The surface this nanobody covers is a helical face and an adjoining loop on an HD domain-containing protein from Actinomycetes. All structures and effects described here come from computer prediction, and none is measured.

Target sequence: MSLISWAYDLSEAKLRDALPRRWAHVQGVARQARTLAPVAGSDAELLEAAAILHDIGYAPDLVDTGFHPIDGATYLAKVNAPERLVHLVAHHSYAVYEAELRG

Starting nanobody: QVQLQESGGGLVQAGGSLRLSCAVSGSDFRILILGWYRQAPGKQREFVASIFITGVILYRDSVKGRFTISRDNAKNTVYLQMNSLKPEDTAVYYCNAEAIRKGDTDTGLEYWGQGTQVTVSS

Predicted complex (target, then binder):
Amino acid sequence: MSLISWAYDLSEAKLRDALPRRWAHVQGVARQARTLAPVAGSDAELLEAAAILHDIGYAPDLVDTGFHPIDGATYLAKVNAPERLVHLVAHHSYAVYEAELRG
Amino acid sequence: QVQLQESGGGLVQAGGSLRLSCAVSGSDFRILILGWYRQAPGKQREFVASIFITGVILYRDSVKGRFTISRDNAKNTVYLQMNSLKPEDTAVYYCNAEAIRKGDTDTGLEYWGQGTQVTVSS
Repeated sequence: MSLISWAYDLSEAKLRDALPRRWAHVQGVARQARTLAPVAGSDAELLEAAAILHDIGYAPDLVDTGFHPIDGATYLAKVNAPERLVHLVAHHSYAVYEAELRG
Repeated sequence: QVQLQESGGGLVQAGGSLRLSCAVSGSDFRILILGWYRQAPGKQREFVASIFITGVILYRDSVKGRFTISRDNAKNTVYLQMNSLKPEDTAVYYCNAEAIRKGDTDTGLEYWGQGTQVTVSS
């Protein structure tokens, strides 16, 4: 299973039913990340996966500290996600990464 | 307000070891992530290692197996044990904390130390 397919399946499983507005939001952020693929180069897949997963820490079964970046990243570490993906989700805002890519 | 103070840097020959310490002080905050970054002259600051309050530990690939991050909650200190040092590890090492005010769930704040120089001679 590709990183992207896995990331979309996981995010859907955690957010779609419990937090449908959040699920719509992360899909929008992921679409925007995809448009940056030419700038992101070899990191394009990683950045789209981070975008679709960045809010999973809001999912009821993932809440631990109450701070969603760390709660989402902790779950991803537990399921053996790539460390770069865990690091990207642990940061507090996808918008910061998007701004850095656009320069 | 969170304050971070690094110590333990110095000059060491390649293959040697150093242990960096970062003393963490402050009240009214919950520290969620403690970490180490480094910056060599003319280069951008880069991630080295971090430890989450939840117990997750991450390393930059180039230091994995050589560096170990740990924390001592009783002393409010995070450590970076650096073994098998190489000249390319030469940099200023910065302690970093991501924290949230007690009672707040939405706003993370980032704090940095002043840095400690590590120089590895060939």

Both chains are numbered sequentially, without an antibody numbering scheme. Every mutation is in the binder, and each mutant is built on and compared with the best design so far, initially the starting nanobody.

## Leucine at 52

Is p.Phe52Leu neutral for binding? No, it is predicted to be very detrimental. In CDR2, Phe52 lies against the target's Ile70, Ala73, Val86 and Ala90, but with leucine no reliable complex emerges. Leucine is also hydrophobic, so this patch probably needs the size or flat shape of the ring.

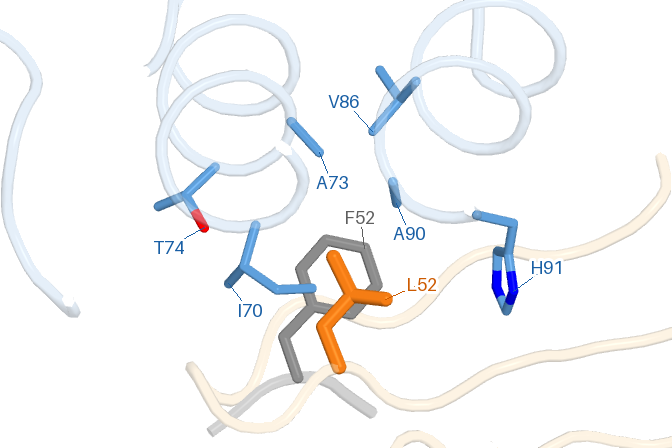
The p.Phe52Leu site, with the old side chain gray, the new one orange and target residues, including Ile70, Ala73, Val86 and Ala90, blue. Dashes in these pictures mark polar contacts in a single prediction; only those that persist from model to model count as bonds in the text.

## Arginine at 54

Does p.Thr54Arg improve or worsen binding? It worsens predicted binding greatly. Thr54, in CDR2, both hydrogen-bonds to and rests against the target's Thr74, whereas the mutant cannot be placed with confidence. A long, charged side chain may not suit such a close fit.

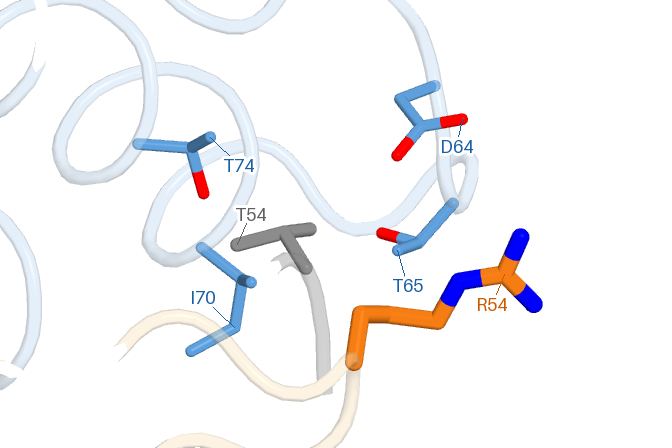
The p.Thr54Arg site with target Asp64, Thr65, Ile70 and Thr74.

## Serine at 54

How does p.Thr54Ser rate? Very harmful, by prediction, and the binding position becomes uncertain. Serine retains a hydroxyl that could bond to the target's Thr74 but lacks threonine's methyl group. That methyl may supply packing or hold the hydroxyl in the proper orientation.

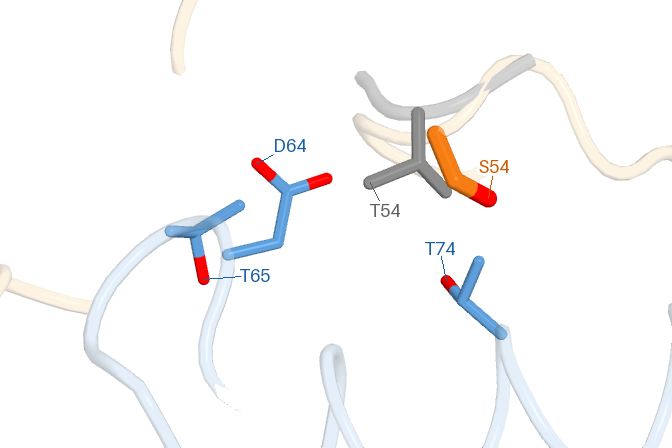
The p.Thr54Ser mutant laid onto the earlier pose, beside target Asp64, Thr65 and Thr74.

## Aromatics at 32 and 52

Are p.Leu32Phe and p.Phe52Tyr neutral together? No, they are predicted to be highly detrimental. Leu32 in CDR1 normally meets the target's Phe67, and Phe52 covers the hydrophobic patch, but the mutant has no dependable docking. Extra bulk at 32 or a buried hydroxyl at 52 could each be responsible.

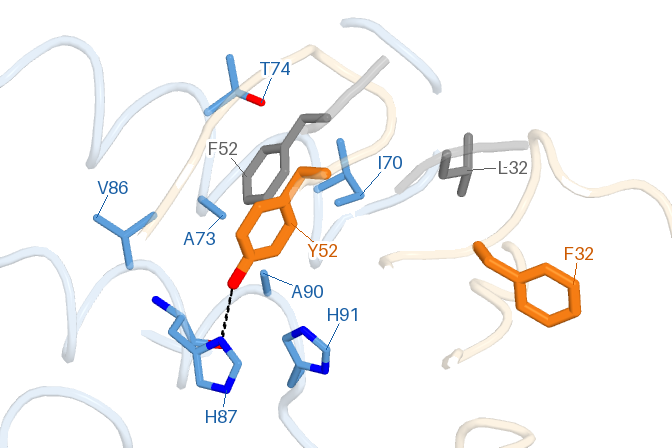
The p.Leu32Phe and p.Phe52Tyr mutations, with target residues including Ile70, Ala73, Val86 and Ala90.

## Tryptophan at 58, leucine at 105

Do p.Leu58Trp and p.Thr105Leu help or hurt? They hurt predicted binding badly, leaving no trustworthy complex. Leu58 in CDR2 sits against the target's Glu83, Val86 and His87, while Thr105 in CDR3 only grazes Gly66 and Phe67. Crowding by tryptophan is plausible, though neither mutation is tested alone.

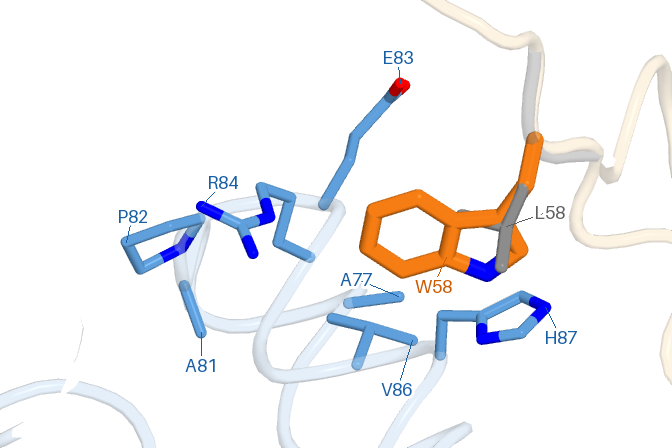
The p.Leu58Trp mutation laid onto the earlier pose, near target Glu83, Val86 and His87.

## Glutamate at 106, proline at 108

How does the pairing of p.Asp106Glu and p.Gly108Pro rate? Beneficial, according to the prediction, and it becomes the best design so far. Both original CDR3 residues merely brush the target's Phe67. Glu106 still does, but Pro108 now packs against the ring. Proline adds nonpolar surface and may stiffen the loop, although the gain belongs to the pair.

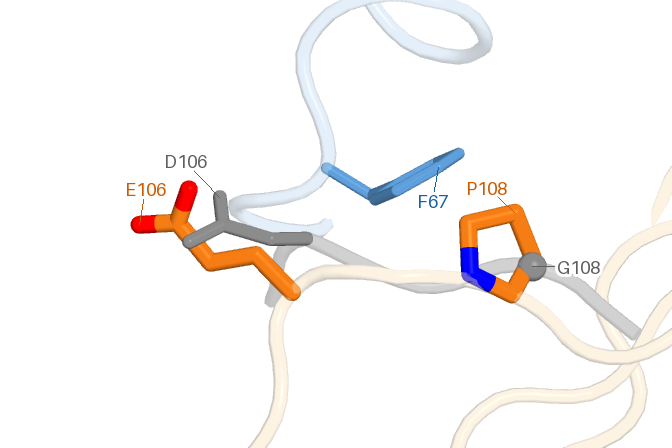
The p.Asp106Glu and p.Gly108Pro mutations beside target Phe67.

## Aspartate at 52, tyrosine at 54

Is combining p.Phe52Asp with p.Thr54Tyr neutral? No, the predicted loss is large, and no convincing pose remains. Aspartate brings a charge to the target's hydrophobic patch, and tyrosine puts a bulky ring where threonine bonds to the target's Thr74. Either could be enough.

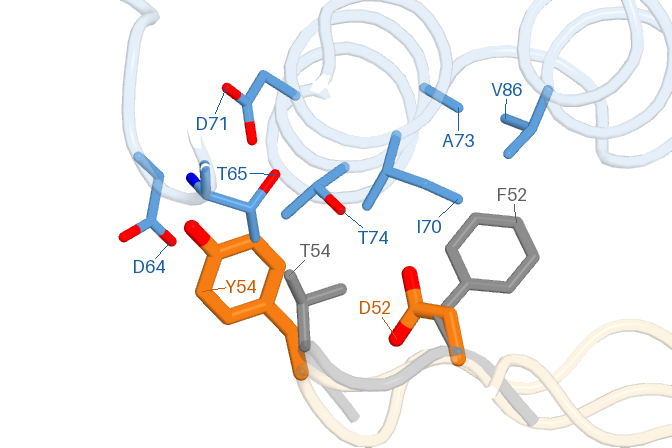
The p.Phe52Asp and p.Thr54Tyr mutant laid onto the earlier pose, with target residues including Ile70, Ala73, Thr74 and Val86.

## Threonine at 59

Does p.Tyr59Thr strengthen or weaken binding? It strengthens predicted binding and is carried forward. This CDR2 position only skims the target's Glu83 with either side chain, so its own contacts do not explain the gain. Elsewhere, the binder's Leu32 picks up the target's Ile70, perhaps through a small shift in seating.

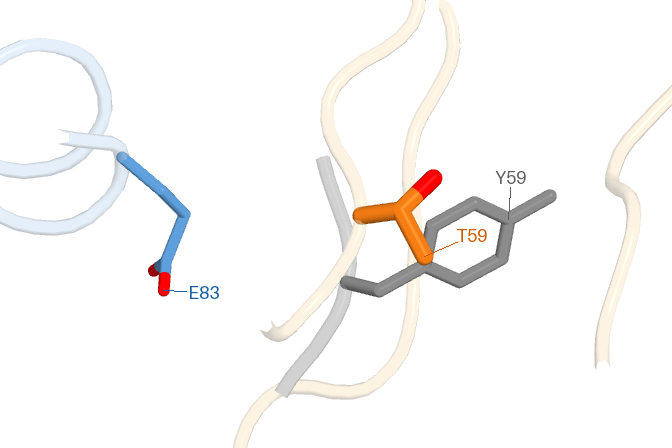
The p.Tyr59Thr site beside target Glu83.

## Alanine at 58, tyrosine at 98

What is the verdict on p.Leu58Ala with p.Glu98Tyr? Very harmful, the prediction says. Alanine gives up leucine's packing on the target's Glu83, Val86 and His87, retaining just a faint touch on Val86. In CDR3, tyrosine still lies against the target's His91 but lacks glutamate's hydrogen bond to it. The binder's Ile100 also loses its packing on Phe67. The blame cannot be divided between the mutations.

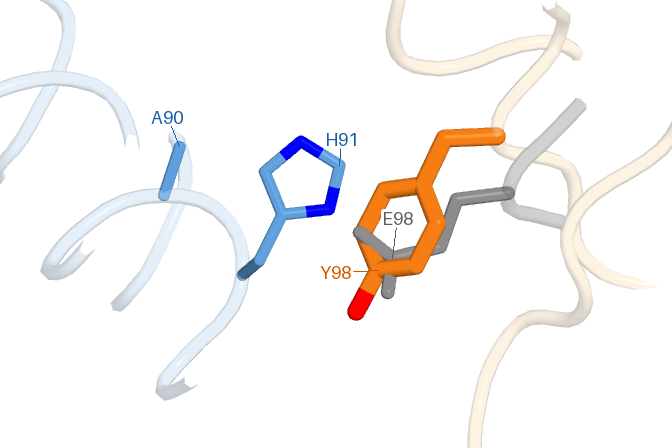
The p.Glu98Tyr site with target Ala90 and His91.

## Methionine at 58

Is p.Leu58Met a neutral swap? No, it is predicted to be strongly detrimental. Methionine keeps the contacts with the target's Glu83 and Val86 but misses His87. A hydrogen bond from the binder's framework Tyr37 to His87 also disappears, as does Leu32's contact with Ile70. Leucine's branched shape seems to matter beyond its hydrophobicity.

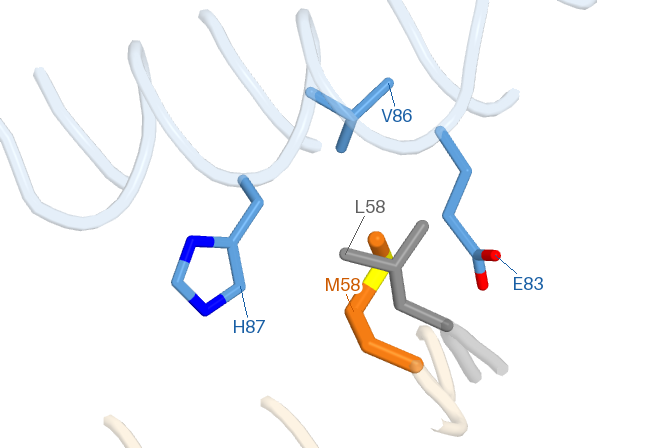
The p.Leu58Met site with target Glu83, Val86 and His87.

## Threonine at 53, arginine at 105

Do p.Ile53Thr and p.Thr105Arg improve or worsen binding? They worsen it sharply in the model, which finds no secure placement. Ile53 in CDR2 has only glancing contact with the target's Thr65 and Ile70, as Thr105 does with Phe67. Such light contacts leave the loss unexplained, though altered loop shape is possible.

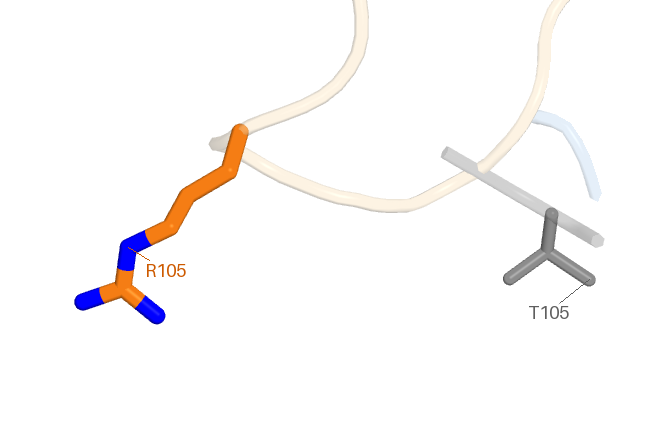
The p.Thr105Arg mutation laid onto the earlier pose, with no target residue near enough to draw.

## Tyrosine at 32, tryptophan at 100

How do p.Leu32Tyr and p.Ile100Trp rate together? Very harmful to predicted binding. Tyr32 keeps leucine's contacts with the target's Phe67 and Ile70 and adds Thr65. Trp100, in CDR3, keeps Phe67 and adds Pro69. Yet the binder's Tyr37 loses its hydrogen bond to His87, so the larger rings may gain local contact by displacing the rest of the interface.

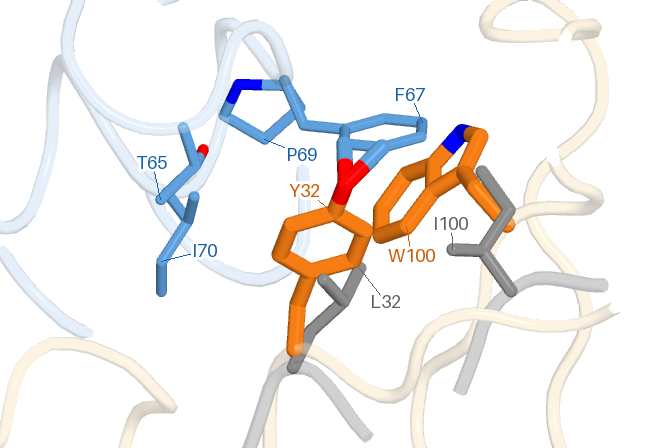
The p.Leu32Tyr and p.Ile100Trp mutations with target Thr65, Phe67, Pro69 and Ile70.

## Lysine at 30

Is p.Arg30Lys neutral? No, it is predicted to be detrimental. Arg30 in CDR1 hydrogen-bonds to the backbone of the target's Thr65, which lysine hardly reaches, and the binder's Tyr37 loses its bond to His87. Since the charge is unchanged, arginine's reach and hydrogen-bonding geometry probably matter.

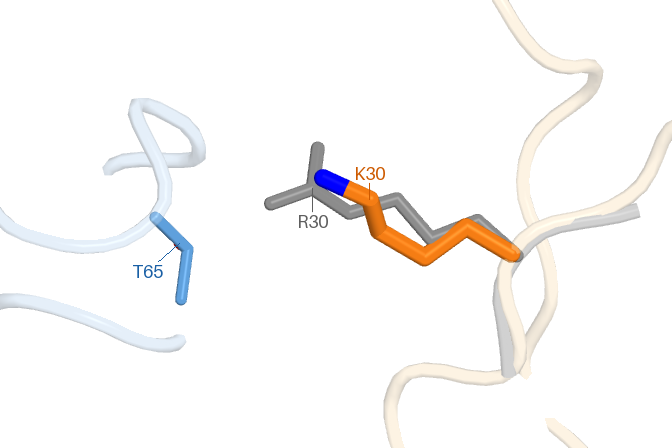
The p.Arg30Lys site beside target Thr65.

## Tyrosine at 32

Does p.Leu32Tyr alone help or hurt? It hurts predicted binding greatly, even without the tryptophan at 100. Like leucine, tyrosine contacts the target's Phe67 and Ile70. The backbone of the binder's Thr59 gains a hydrogen bond to Glu83, but Arg30 loses its bond to Thr65. The larger ring may push CDR1 out of position.

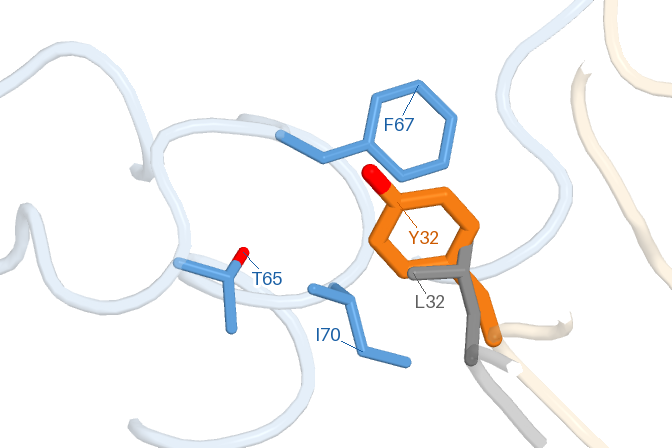
The p.Leu32Tyr site with target Thr65, Phe67 and Ile70.

## Serine at 52

How does p.Phe52Ser rate? Severely harmful, by prediction, with no credible docking. In the best design so far, Phe52 covers the target's Ala73, Val86 and Ala90. Small, polar serine would leave that surface unfilled, consistent with the need for a ring that leucine suggests.

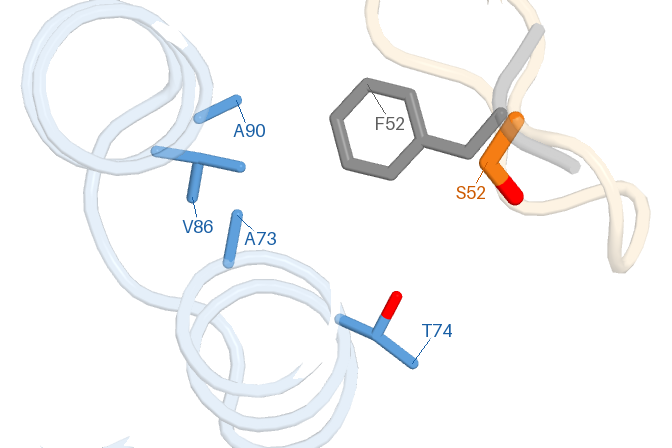
The p.Phe52Ser mutant laid onto the earlier pose, with target Ala73, Thr74, Val86 and Ala90.

## Glutamine at 56

Is p.Val56Gln neutral for binding? No, it carries a large predicted penalty. Val56 in CDR2 nestles against the target's Thr74 and Ala77, whereas the mutant's position is unresolved. Glutamine is longer and polar, and probably fits this shallow surface poorly.

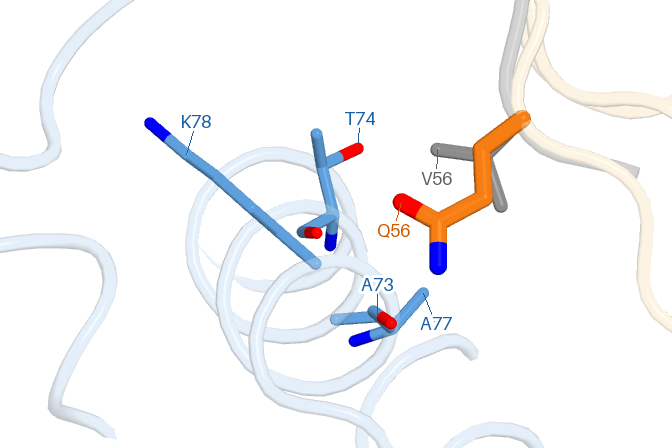
The p.Val56Gln mutant laid onto the earlier pose, with target Ala73, Thr74, Ala77 and Lys78.

## Valine at 98

Does p.Glu98Val improve or worsen binding? It improves predicted binding, giving a new best design so far. The binder's Glu98 packs against and hydrogen-bonds to the target's His91, while valine rests on Tyr94 instead. Burying a carboxylate costs energy as water is stripped away, so a compact nonpolar contact may be worth more than that bond.

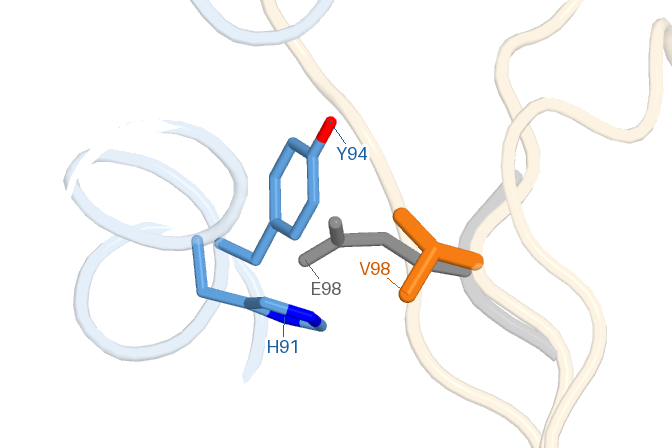
The p.Glu98Val site, with the old binder laid onto the new pose, beside target His91 and Tyr94.

## Methionine at 106

What is the verdict on p.Glu106Met? Very harmful, the model predicts. Glu106 only brushes the target's Phe67, and methionine makes no consistent contact. So small a change in contacts does not account for the loss, though a polar residue may help maintain the shape of CDR3.

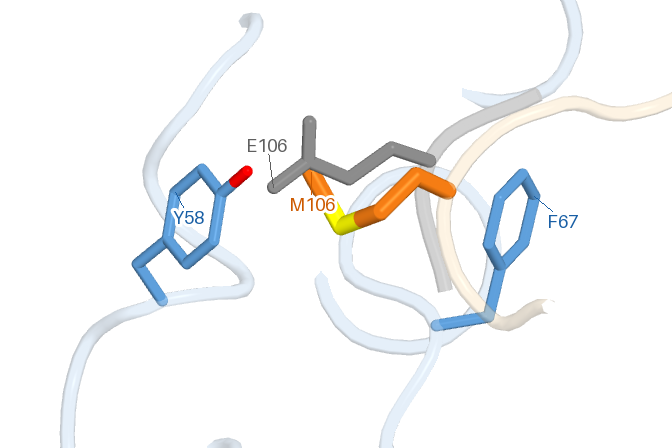
The p.Glu106Met site with target Tyr58 and Phe67.

## The overall best design

The best design carries p.Tyr59Thr, p.Glu98Val, p.Asp106Glu and p.Gly108Pro. Its predicted binding is far better than the starting nanobody's, and its interface is modelled with confidence.

Final sequence: QVQLQESGGGLVQAGGSLRLSCAVSGSDFRILILGWYRQAPGKQREFVASIFITGVILTRDSVKGRFTISRDNAKNTVYLQMNSLKPEDTAVYYCNAVAIRKGDTETPLEYWGQGTQVTVSS

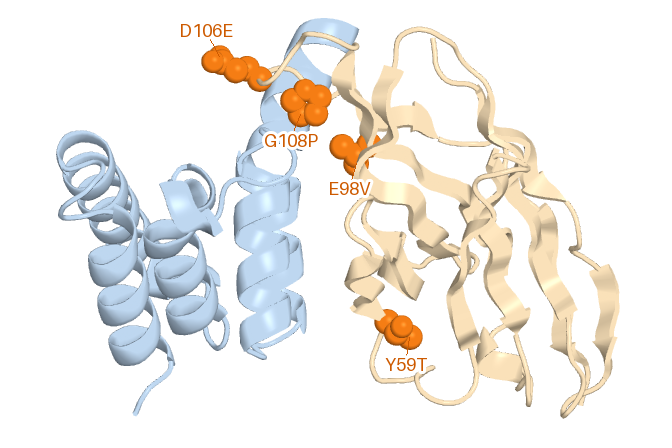
The whole final complex, with the target pale blue, the binder pale orange and side chains that differ from the start as orange spheres.

## What this target wants

On the target's helices, the predictions favor a closely fitted CDR2. The binder's Phe52 supplies an aromatic ring for Ile70, Ala73, Val86 and Ala90, and Thr54 offers a hydroxyl and a methyl at Thr74. Val56 gives a small hydrophobic contact with Thr74 and Ala77, and Leu58 a branched one with Glu83, Val86 and His87. The binder's framework also meets His87, through Phe47 and a hydrogen bond from Tyr37.

Around the target's Phe67 and Tyr94, they favor compact nonpolar side chains at binder positions 32, 98, 100 and 108, with Arg30 bonding to the backbone of the target's Thr65. At the edge, threonine is preferred to tyrosine at binder position 59, and glutamate to methionine at 106.

The predictions argue against shrinking the binder's Phe52, putting tyrosine at 32 or glutamine at 56, and assuming that similar residues are interchangeable at 30, 54 or 58. Added bulk that gains contacts while costing hydrogen bonds elsewhere also fares poorly.